# An antibody Fv against an archaeal DUF3303 protein

The site on this archaeal DUF3303 domain-containing protein is largely helical, with hydrophobic side chains set among lysines and glutamates. A binder has to cover the nonpolar patches while leaving the neighbouring charges either paired or open to water.

Target sequence: MKTYLTIWFYSEGASPLEVVEKLRSMGFEPLRGYHDHVYDWGRKKVELIEVLQLANKVHETLKGMKVIYKLETEE

Starting Fv: VH: QVQLVQSGAEVKKPGSSVKVSCKASGYTFTDYYMHWVRQAPGQGLEWIGVIIPEDDRKAYNQKFKGRATITADKSTSTAYMELSSLRSEDTAVYYCARVSLGDDDEEDYEYVWGQGTLVTVSS VL: QIQLTQSPSSLSASVGDRVTITCSASSSTYWLYWYQQKPGKAPKAWIYKASNLLSGVPSRFSGSGSGTDYTLTISSLQPEDFATYYCQQDLSIPLTFGGGTKVEIK

Here is the predicted structure of the unmutated complex.
């Protein structure tokens, strides 16, 4: 099970480096380009409340950094 | 102001069940996670599970899945944790703890804990 | 699951000493709490997001770290600081705790 994160940056928002450092500190690793990241759960099944917990933490971590993002969870 | 008041201490025999209550006051019960955590005498903290009282979504530590049942009663602002098939190693202080669901605005990230409920399992 | 390893498991110190406790995570978390627990009492939240002191926590306490390595520092130990300290992560469920560090009077 993996959760993918796509990010869009604004010129008035946080730098891509700052955002990547925050995401790495939460266990996200960059995939390709600076807009795609992945969180590897390390198992096949993850409950909905676990996915929502991670999503809430991403929201709170990125709060105020003026980026747009999308989360997708899949195998 | 914000309070979690748990039910009293219990002494149980192996193989029986225990149900611990956690009554919440001073906040909107349905806006917060309710976690359950235990601590064996002289030992560390162990997470049991969580409920979102608003919609009854739950998760359990795999160690307790099949034995633990977490519920919430919105009308009384009370959460419950039931542990079945008790063993001597289940002797512990059981805590409820709440934390914000993480809304859009400045949410409180402070965990607030109940006073704990000692459950003793002995023959 | 994110496993947390605290070090040391216990320490003895004198009033006025500088005390440092470490918490090492098996994977990056960022969302790390510190708790203070006194005997017979529930744990009390002390620091959130690695470095932010909760209301009422004395300024002699500080937290630092990111990724996998975190520290709690007490710059000048006071009599009321003798307790057990736990780290906890809530980046993901299941929530996990460090094994605790008991700070005792020398």
């Amino acid at each position: 099970m993996k959760t993918y994160l796509t990010i869009w940056f604004y010129s008035e928002g946080a730098s891509p480096l700052e955002v990547v450092e925050k995401l790495r500190s939460m266990g996200f690793e960059p995939l390709r380009g600076y807009h795609d990241h992945v969180y590897d759960w390390g198992r096949k099944k993850v409950e909905l409340i676990e996915v929502l917990q991670l999503a809430n933490k991403v929201h709170e971590t990125l709060k105020g950094m003026k980026v747009i993002y999308k989360l997708e969870t899949e195998e | 102001q914000v309070q979690l008041v748990q039910s009293g201490a219990e002494v149980k025999k192996p193989g029986s069940s225990v149900k611990v209550s956690c009554k919440a006051s001073g906040y909107t019960f349905t806006d917060y996670y309710m976690h359950w955590v235990r601590q064996a005498p002289g030992q560390g903290l162990e997470w049991i599970g969580v409920i979102i009282p608003e919609d009854d979504r739950k998760a359990y530590n795999q160690k307790f899945k099949g034995r633990a049942t977490i519920t919430a009663d919105k009308s009384t602002s009370t959460a419950y944790m039931e542990l079945s098939s008790l063993r001597s190693e289940d002797t512990a202080v059981y805590y409820c703890a709440r934390v914000s669901l993480g809304d859009d605005d400045e949410e409180d990230y402070e965990y607030v804990w109940g006073q704990g409920t000692l459950v003793t399992v002995s023959s | 699951q994110i496993q947390l390893t605290q070090s040391p498991s216990s320490l003895s110190a004198s009033v006025g000493d500088r005390v440092t406790i470490t918490c090492s995570a098996s994977s990056s978390t960022y969302w790390l709490y510190w708790y203070q627990q006194k005997p017979g009492k529930a744990p009390k939240a002390w620091i959130y997001k690695a470095s932010n002191l909760l209301s009422g926590v004395p300024s002699r306490f500080s937290g630092s770290g990111s990724g996998t390595d975190y520290t709690l520092t007490i710059s000048s130990l006071q009599p009321e600081d003798f307790a057990t300290y736990y780290c906890q992560q809530d980046l993901s469920i299941p929530l996990t705790f460090g094994g605790g560090t008991k700070v005792e009077i020398k």

All structures and binding outcomes here are computed predictions, not measurements. Binder residues are marked HC (heavy chain) or LC (light chain), and unmarked residues belong to the target. Numbering runs sequentially along each chain.

At the start, HC Y33, HC V50 and HC I52 gather around target I49, and CDR-H3 reaches N56, E60 and K63. CDR-L1 spans S25, M26 and T61, while CDR-L3 lies along the helix from I49 to K57. Each round alters the incumbent, the best design so far.

Round 1. HC D103Y, in CDR-H3, ranks about level with the incumbent. The aspartate only grazes target H59, E60 and K63, whereas tyrosine hydrogen-bonds to K57 and rests against E60. Other contacts shift, and the hydrogen bonds from HC Y33 to N56 and LC W31 to T61 disappear. Gains and losses may cancel, and the substitution is not kept.

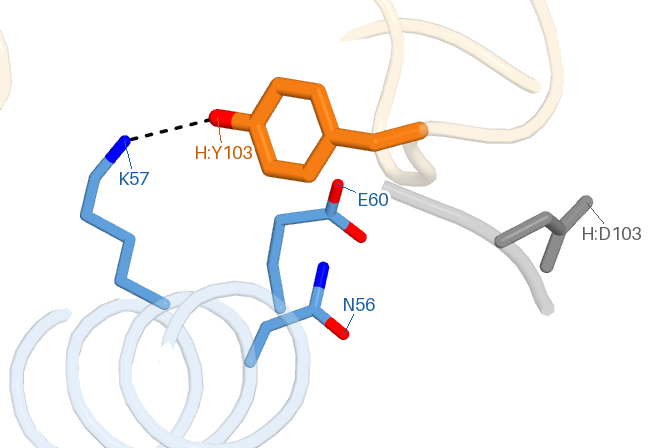
HC D103Y with the old binder laid onto the new pose, showing the old side chain in gray, the new in orange, and target N56, K57 and E60 in blue. The close-ups each come from a single predicted structure, whose polar contacts are dashed; the text counts only contacts that most of the models share.

Round 2. LC W31D, in CDR-L1, is predicted to diminish binding. Tryptophan lies against target K57, E60 and T61 and hydrogen-bonds to T61. The variant cannot be placed reliably, but aspartate would remove that broad surface and probably bring a negative charge near E60. The starting design stays.

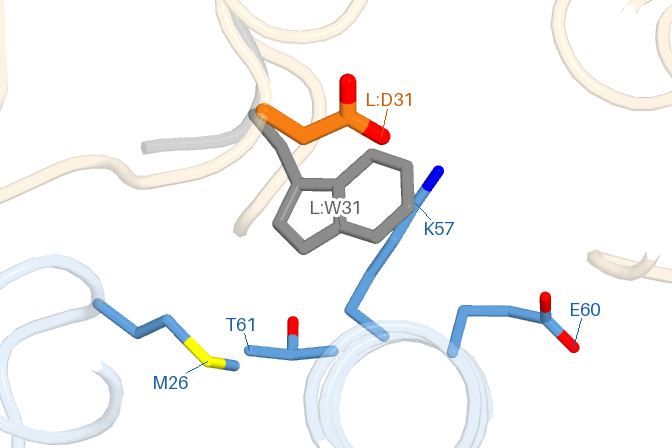
LC W31D laid onto the earlier pose, with target M26, K57, E60 and T61.

Round 3. With LC D90S, in CDR-L3, the modelled interaction gets weaker. Aspartate forms a salt bridge with target K57 and a backbone hydrogen bond to Q53. No dependable pose emerges for serine, whose inability to balance the lysine's charge is a likely cause. Aspartate is retained.

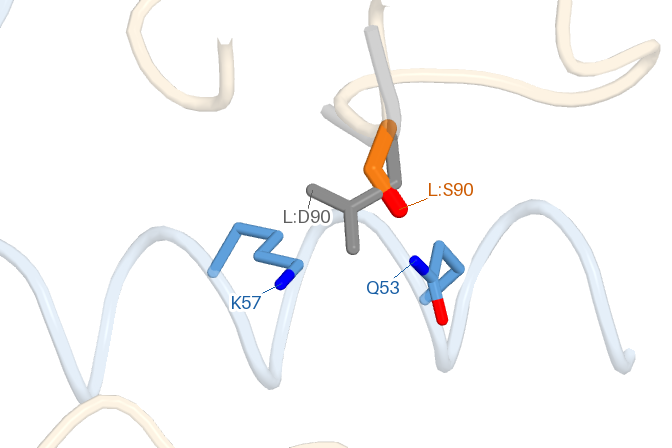
LC D90S laid onto the earlier pose, with target Q53 and K57.

Round 4. LC I93T, in CDR-L3, ranks better and becomes the incumbent. Isoleucine touches target I49, E50 and Q53. Threonine stays against E50, hydrogen-bonds to it, and adds a backbone hydrogen bond to R43. Elsewhere, LC S92 gains a hydrogen bond to Y39, and HC A59 meets E47 and E50. A small hydroxyl-bearing residue seems to suit this acidic edge better than pure hydrocarbon.

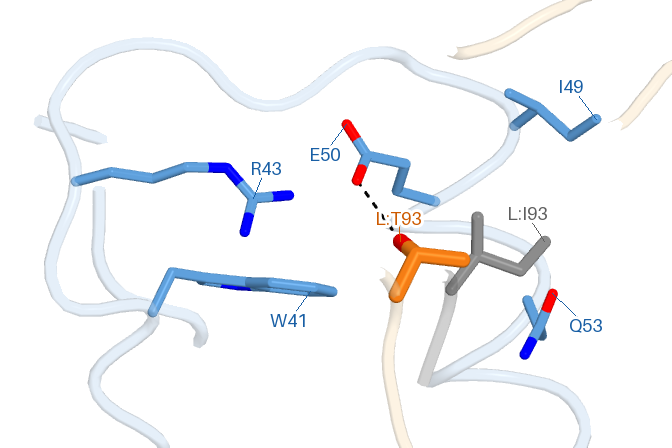
LC I93T with target W41, R43, I49, E50 and Q53.

Round 5. LC T29Q, in CDR-L1, ranks far worse and is dropped. Threonine engages target S25 through a hydrogen bond between the two backbones, and the variant has no trustworthy pose. Glutamine could in principle make the same bond, so the contacts do not explain the loss. An effect on loop shape is possible.

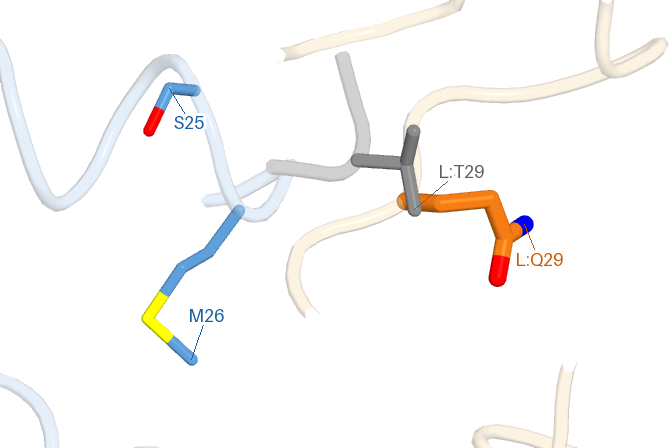
LC T29Q with target S25 and M26.

Round 6. HC V50I, in CDR-H2, leaves predicted binding essentially unchanged. Isoleucine keeps valine's contact with target I49 and also reaches Q53. However, HC Y33 loses touch with I49, and the backbone hydrogen bond of LC D90 moves from Q53 to K57. The extra carbon appears merely to redistribute contacts, and valine stays.

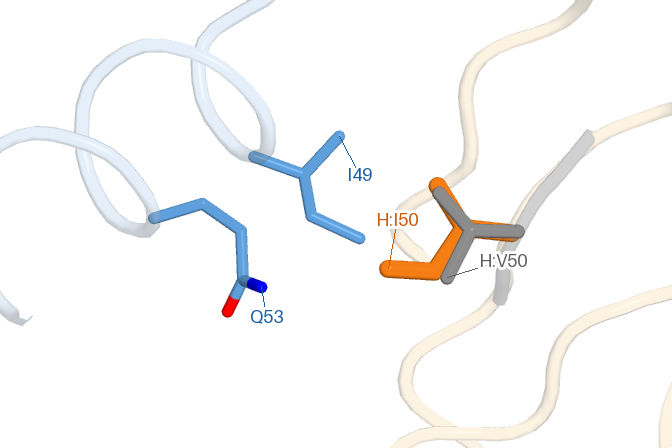
HC V50I with target I49 and Q53.

Round 7. LC T29S weakens the modelled interaction and is not kept. Threonine's backbone hydrogen bond to target S25 gives way to a glancing contact, and LC D90 loses its bond to Q53. Serine retains the hydroxyl but lacks the methyl, suggesting that threonine's branched shape helps position the backbone.

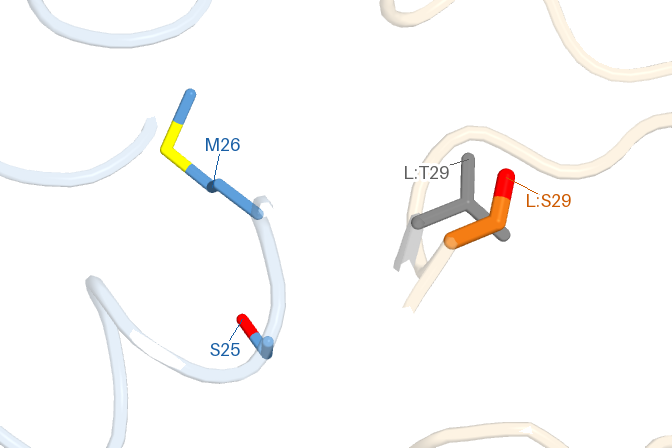
LC T29S with target S25 and M26.

Round 8. LC W31Q is predicted to diminish binding sharply, so tryptophan stays. Its ring covers target K57 and E60 and donates a hydrogen bond to T61, while the variant's placement is uncertain. Glutamine is a neutral donor, so this result and round 2 together point to the lost aromatic surface more than to charge.

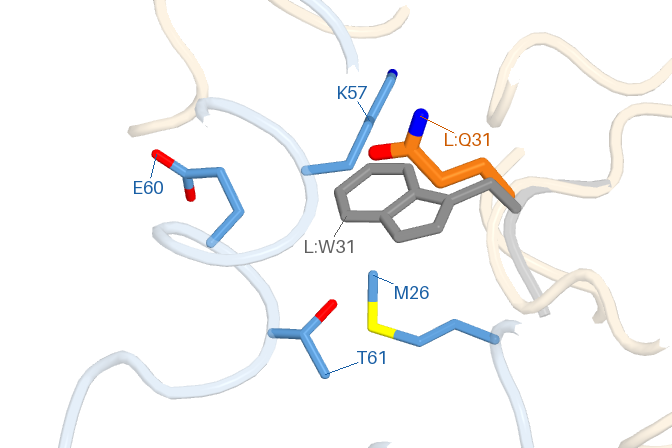
LC W31Q laid onto the earlier pose, with target M26, K57, E60 and T61.

Round 9. LC L91Y, in CDR-L3, ranks far worse and is set aside. Leucine nestles against target M26, L54 and K57. The variant gives no reliable pose, but a longer, rigid ring with a polar tip plausibly fits poorly in this mostly hydrophobic spot.

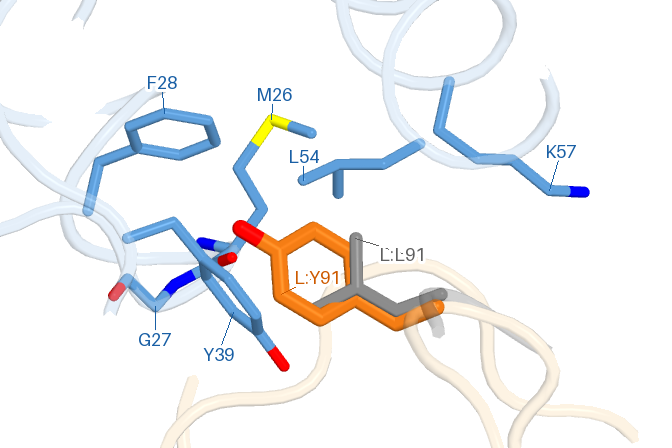
LC L91Y laid onto the earlier pose, with target residues including M26, Y39, L54 and K57.

Round 10. With LC T93R, the modelled interaction gets much weaker. Threonine hydrogen-bonds to target E50 and, through its backbone, to R43. Arginine might seem a natural partner for E50, yet no convincing pose results. It may be too long for the space, or repelled by R43 and K45. Threonine remains.

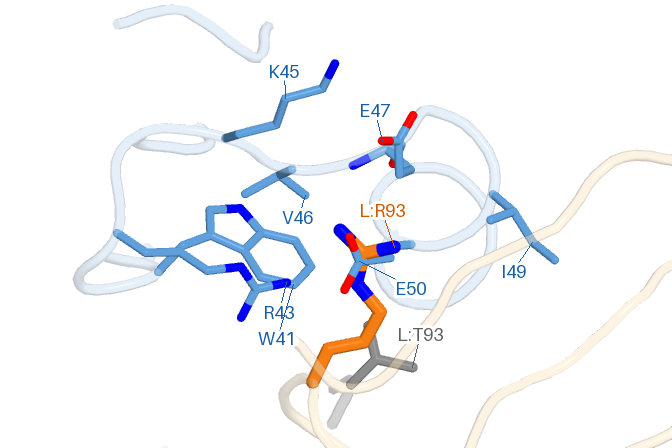
LC T93R laid onto the earlier pose, with target residues including R43, K45, E47 and E50.

Round 11. LC T29V is predicted to boost binding and is carried forward. The backbone hydrogen bond to target S25 persists, and neighbouring LC Y30 gains contact with T61. Valine and threonine both branch at the beta carbon, unlike serine and glutamine, so that shape probably supports the loop. The hydroxyl appears dispensable.

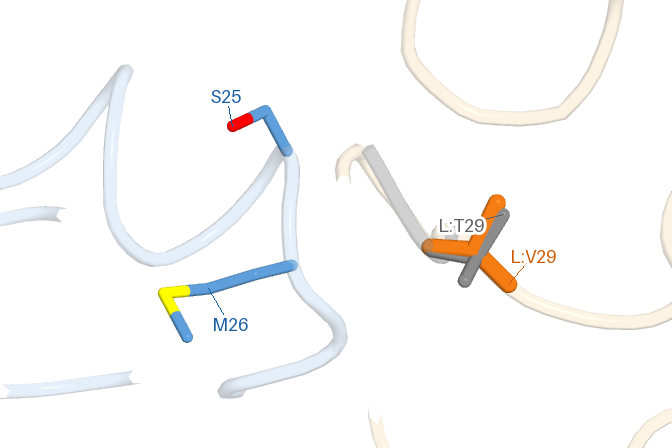
LC T29V with target S25 and M26.

Round 12. LC S28G, in CDR-L1, strengthens the modelled interaction and joins the incumbent. Serine's hydrogen bond to the target R24 backbone and its contact with S25 both go, leaving the existing backbone bond to G27. Lost contacts do not explain a gain, but glycine may let the loop adopt this conformation with less strain.

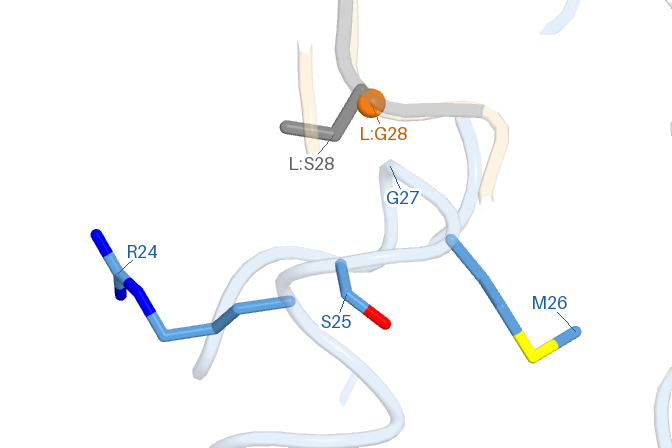
LC S28G with target R24, S25, M26 and G27.

Round 13. HC Y33Q, in CDR-H1, ranks worse and is not adopted. Tyrosine leans on target I49 and Q53 and hydrogen-bonds to N56, whereas glutamine offers only a hydrogen bond to Q53. HC V50 also loses I49 and LC D90 its bond to Q53, although LC L91 picks up Y39. Uncovering hydrophobic I49 is a likely cost.

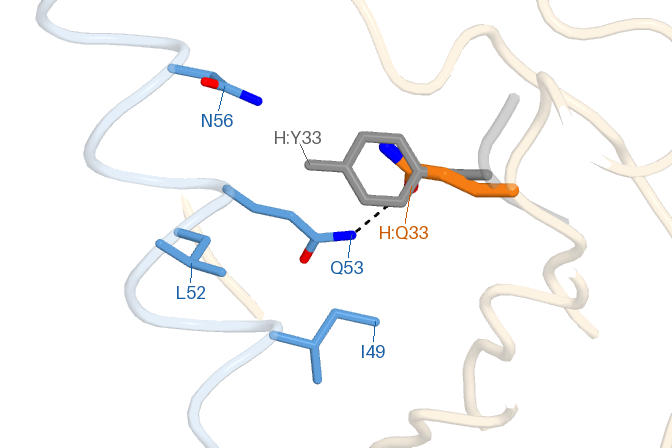
HC Y33Q with target I49, L52, Q53 and N56.

Round 14. LC D90Y is predicted to diminish binding greatly, and the incumbent stands. Aspartate pairs with target K57 and bonds to Q53 through its backbone, while the variant cannot be positioned with confidence. Like serine, tyrosine removes the charge, and its bulk may account for the larger penalty.

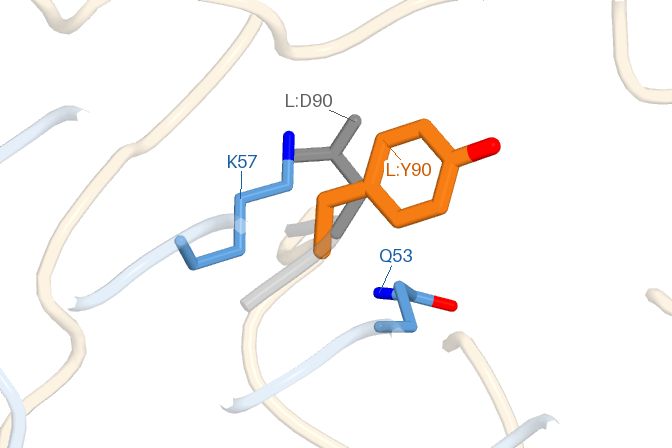
LC D90Y laid onto the earlier pose, with target Q53 and K57.

Round 15. With LC G28N, the modelled interaction gets weaker, so glycine stays. Asparagine recovers serine's contacts with target R24 and S25 but gives up the backbone bond to G27. A close approach of like charges between HC D104 and E60 also disappears, without rescuing the result. As in round 12, backbone geometry seems to matter more here than added contacts.

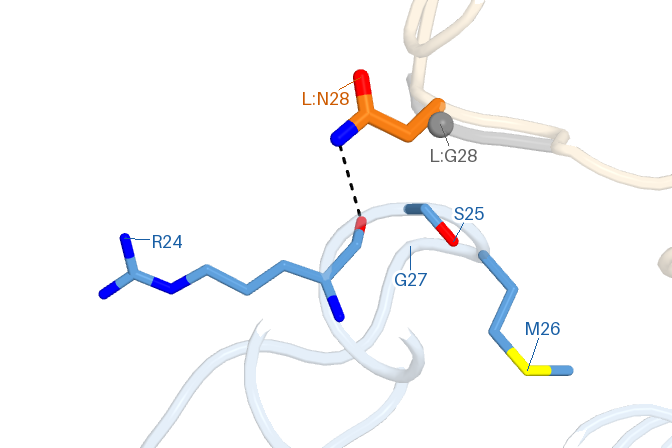
LC G28N with target R24, S25, M26 and G27.

Round 16. LC L91Y, now made alongside LC G28 and LC V29, ranks far worse and is discarded. Leucine sits against target M26 and L54, and the variant again lacks a credible pose. The same result with a different CDR-L1 suggests a local mismatch in size or polarity.

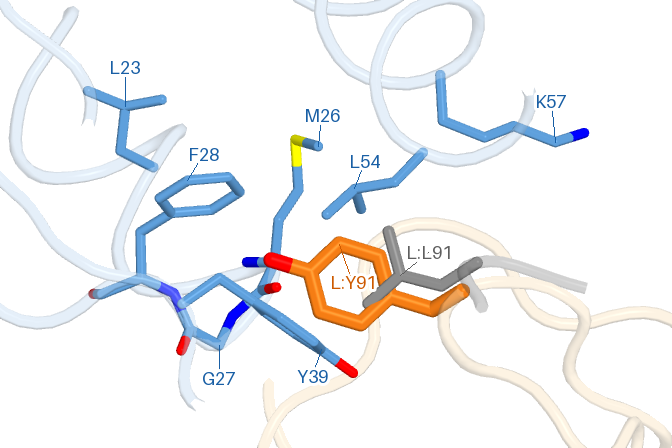
LC L91Y laid onto the earlier pose, with target residues including L23, M26, F28 and L54.

The best design overall is the incumbent from round 12, which carries LC S28G/T29V/I93T and an unchanged HC. It ranks far better than the start, and its predicted interface is moderately confident.

Final Fv: VH: QVQLVQSGAEVKKPGSSVKVSCKASGYTFTDYYMHWVRQAPGQGLEWIGVIIPEDDRKAYNQKFKGRATITADKSTSTAYMELSSLRSEDTAVYYCARVSLGDDDEEDYEYVWGQGTLVTVSS VL: QIQLTQSPSSLSASVGDRVTITCSASSGVYWLYWYQQKPGKAPKAWIYKASNLLSGVPSRFSGSGSGTDYTLTISSLQPEDFATYYCQQDLSTPLTFGGGTKVEIK

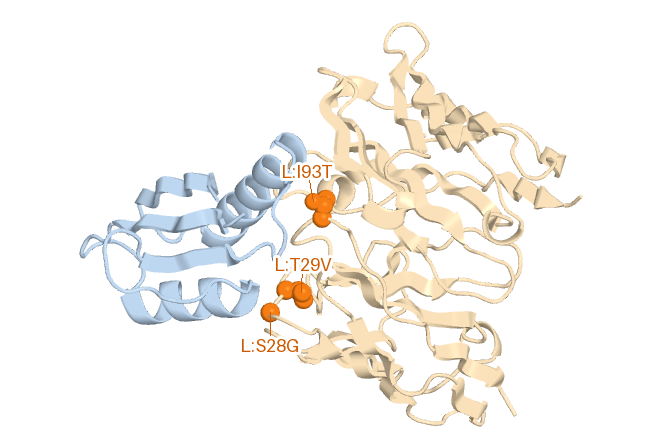
The whole final complex, with the target in pale blue, the binder in pale orange and the side chains changed by LC S28G/T29V/I93T as orange spheres.

The predictions favor a binder that keeps an aromatic face at LC 31 over target K57 and E60, a carboxylate at LC 90 for K57, and leucine at LC 91 against M26 and L54. On the HC side, they favor tyrosine at HC 33, covering I49 and reaching N56. Toward the edges of the site, they prefer compact residues: glycine at LC 28 and beta-branched valine at LC 29, where the loop pairs with the target backbone, and threonine at LC 93 to hydrogen-bond with E50.

They disfavor replacing the aromatics at LC 31 and HC 33 with smaller polar residues, removing the charge at LC 90, losing the branch at LC 29, and introducing tyrosine at LC 91 or arginine at LC 93. Extra contacts alone are a poor guide: they bring no clear predicted gain at HC 50 or HC 103, and at LC 28 the residue with no side chain ranks best.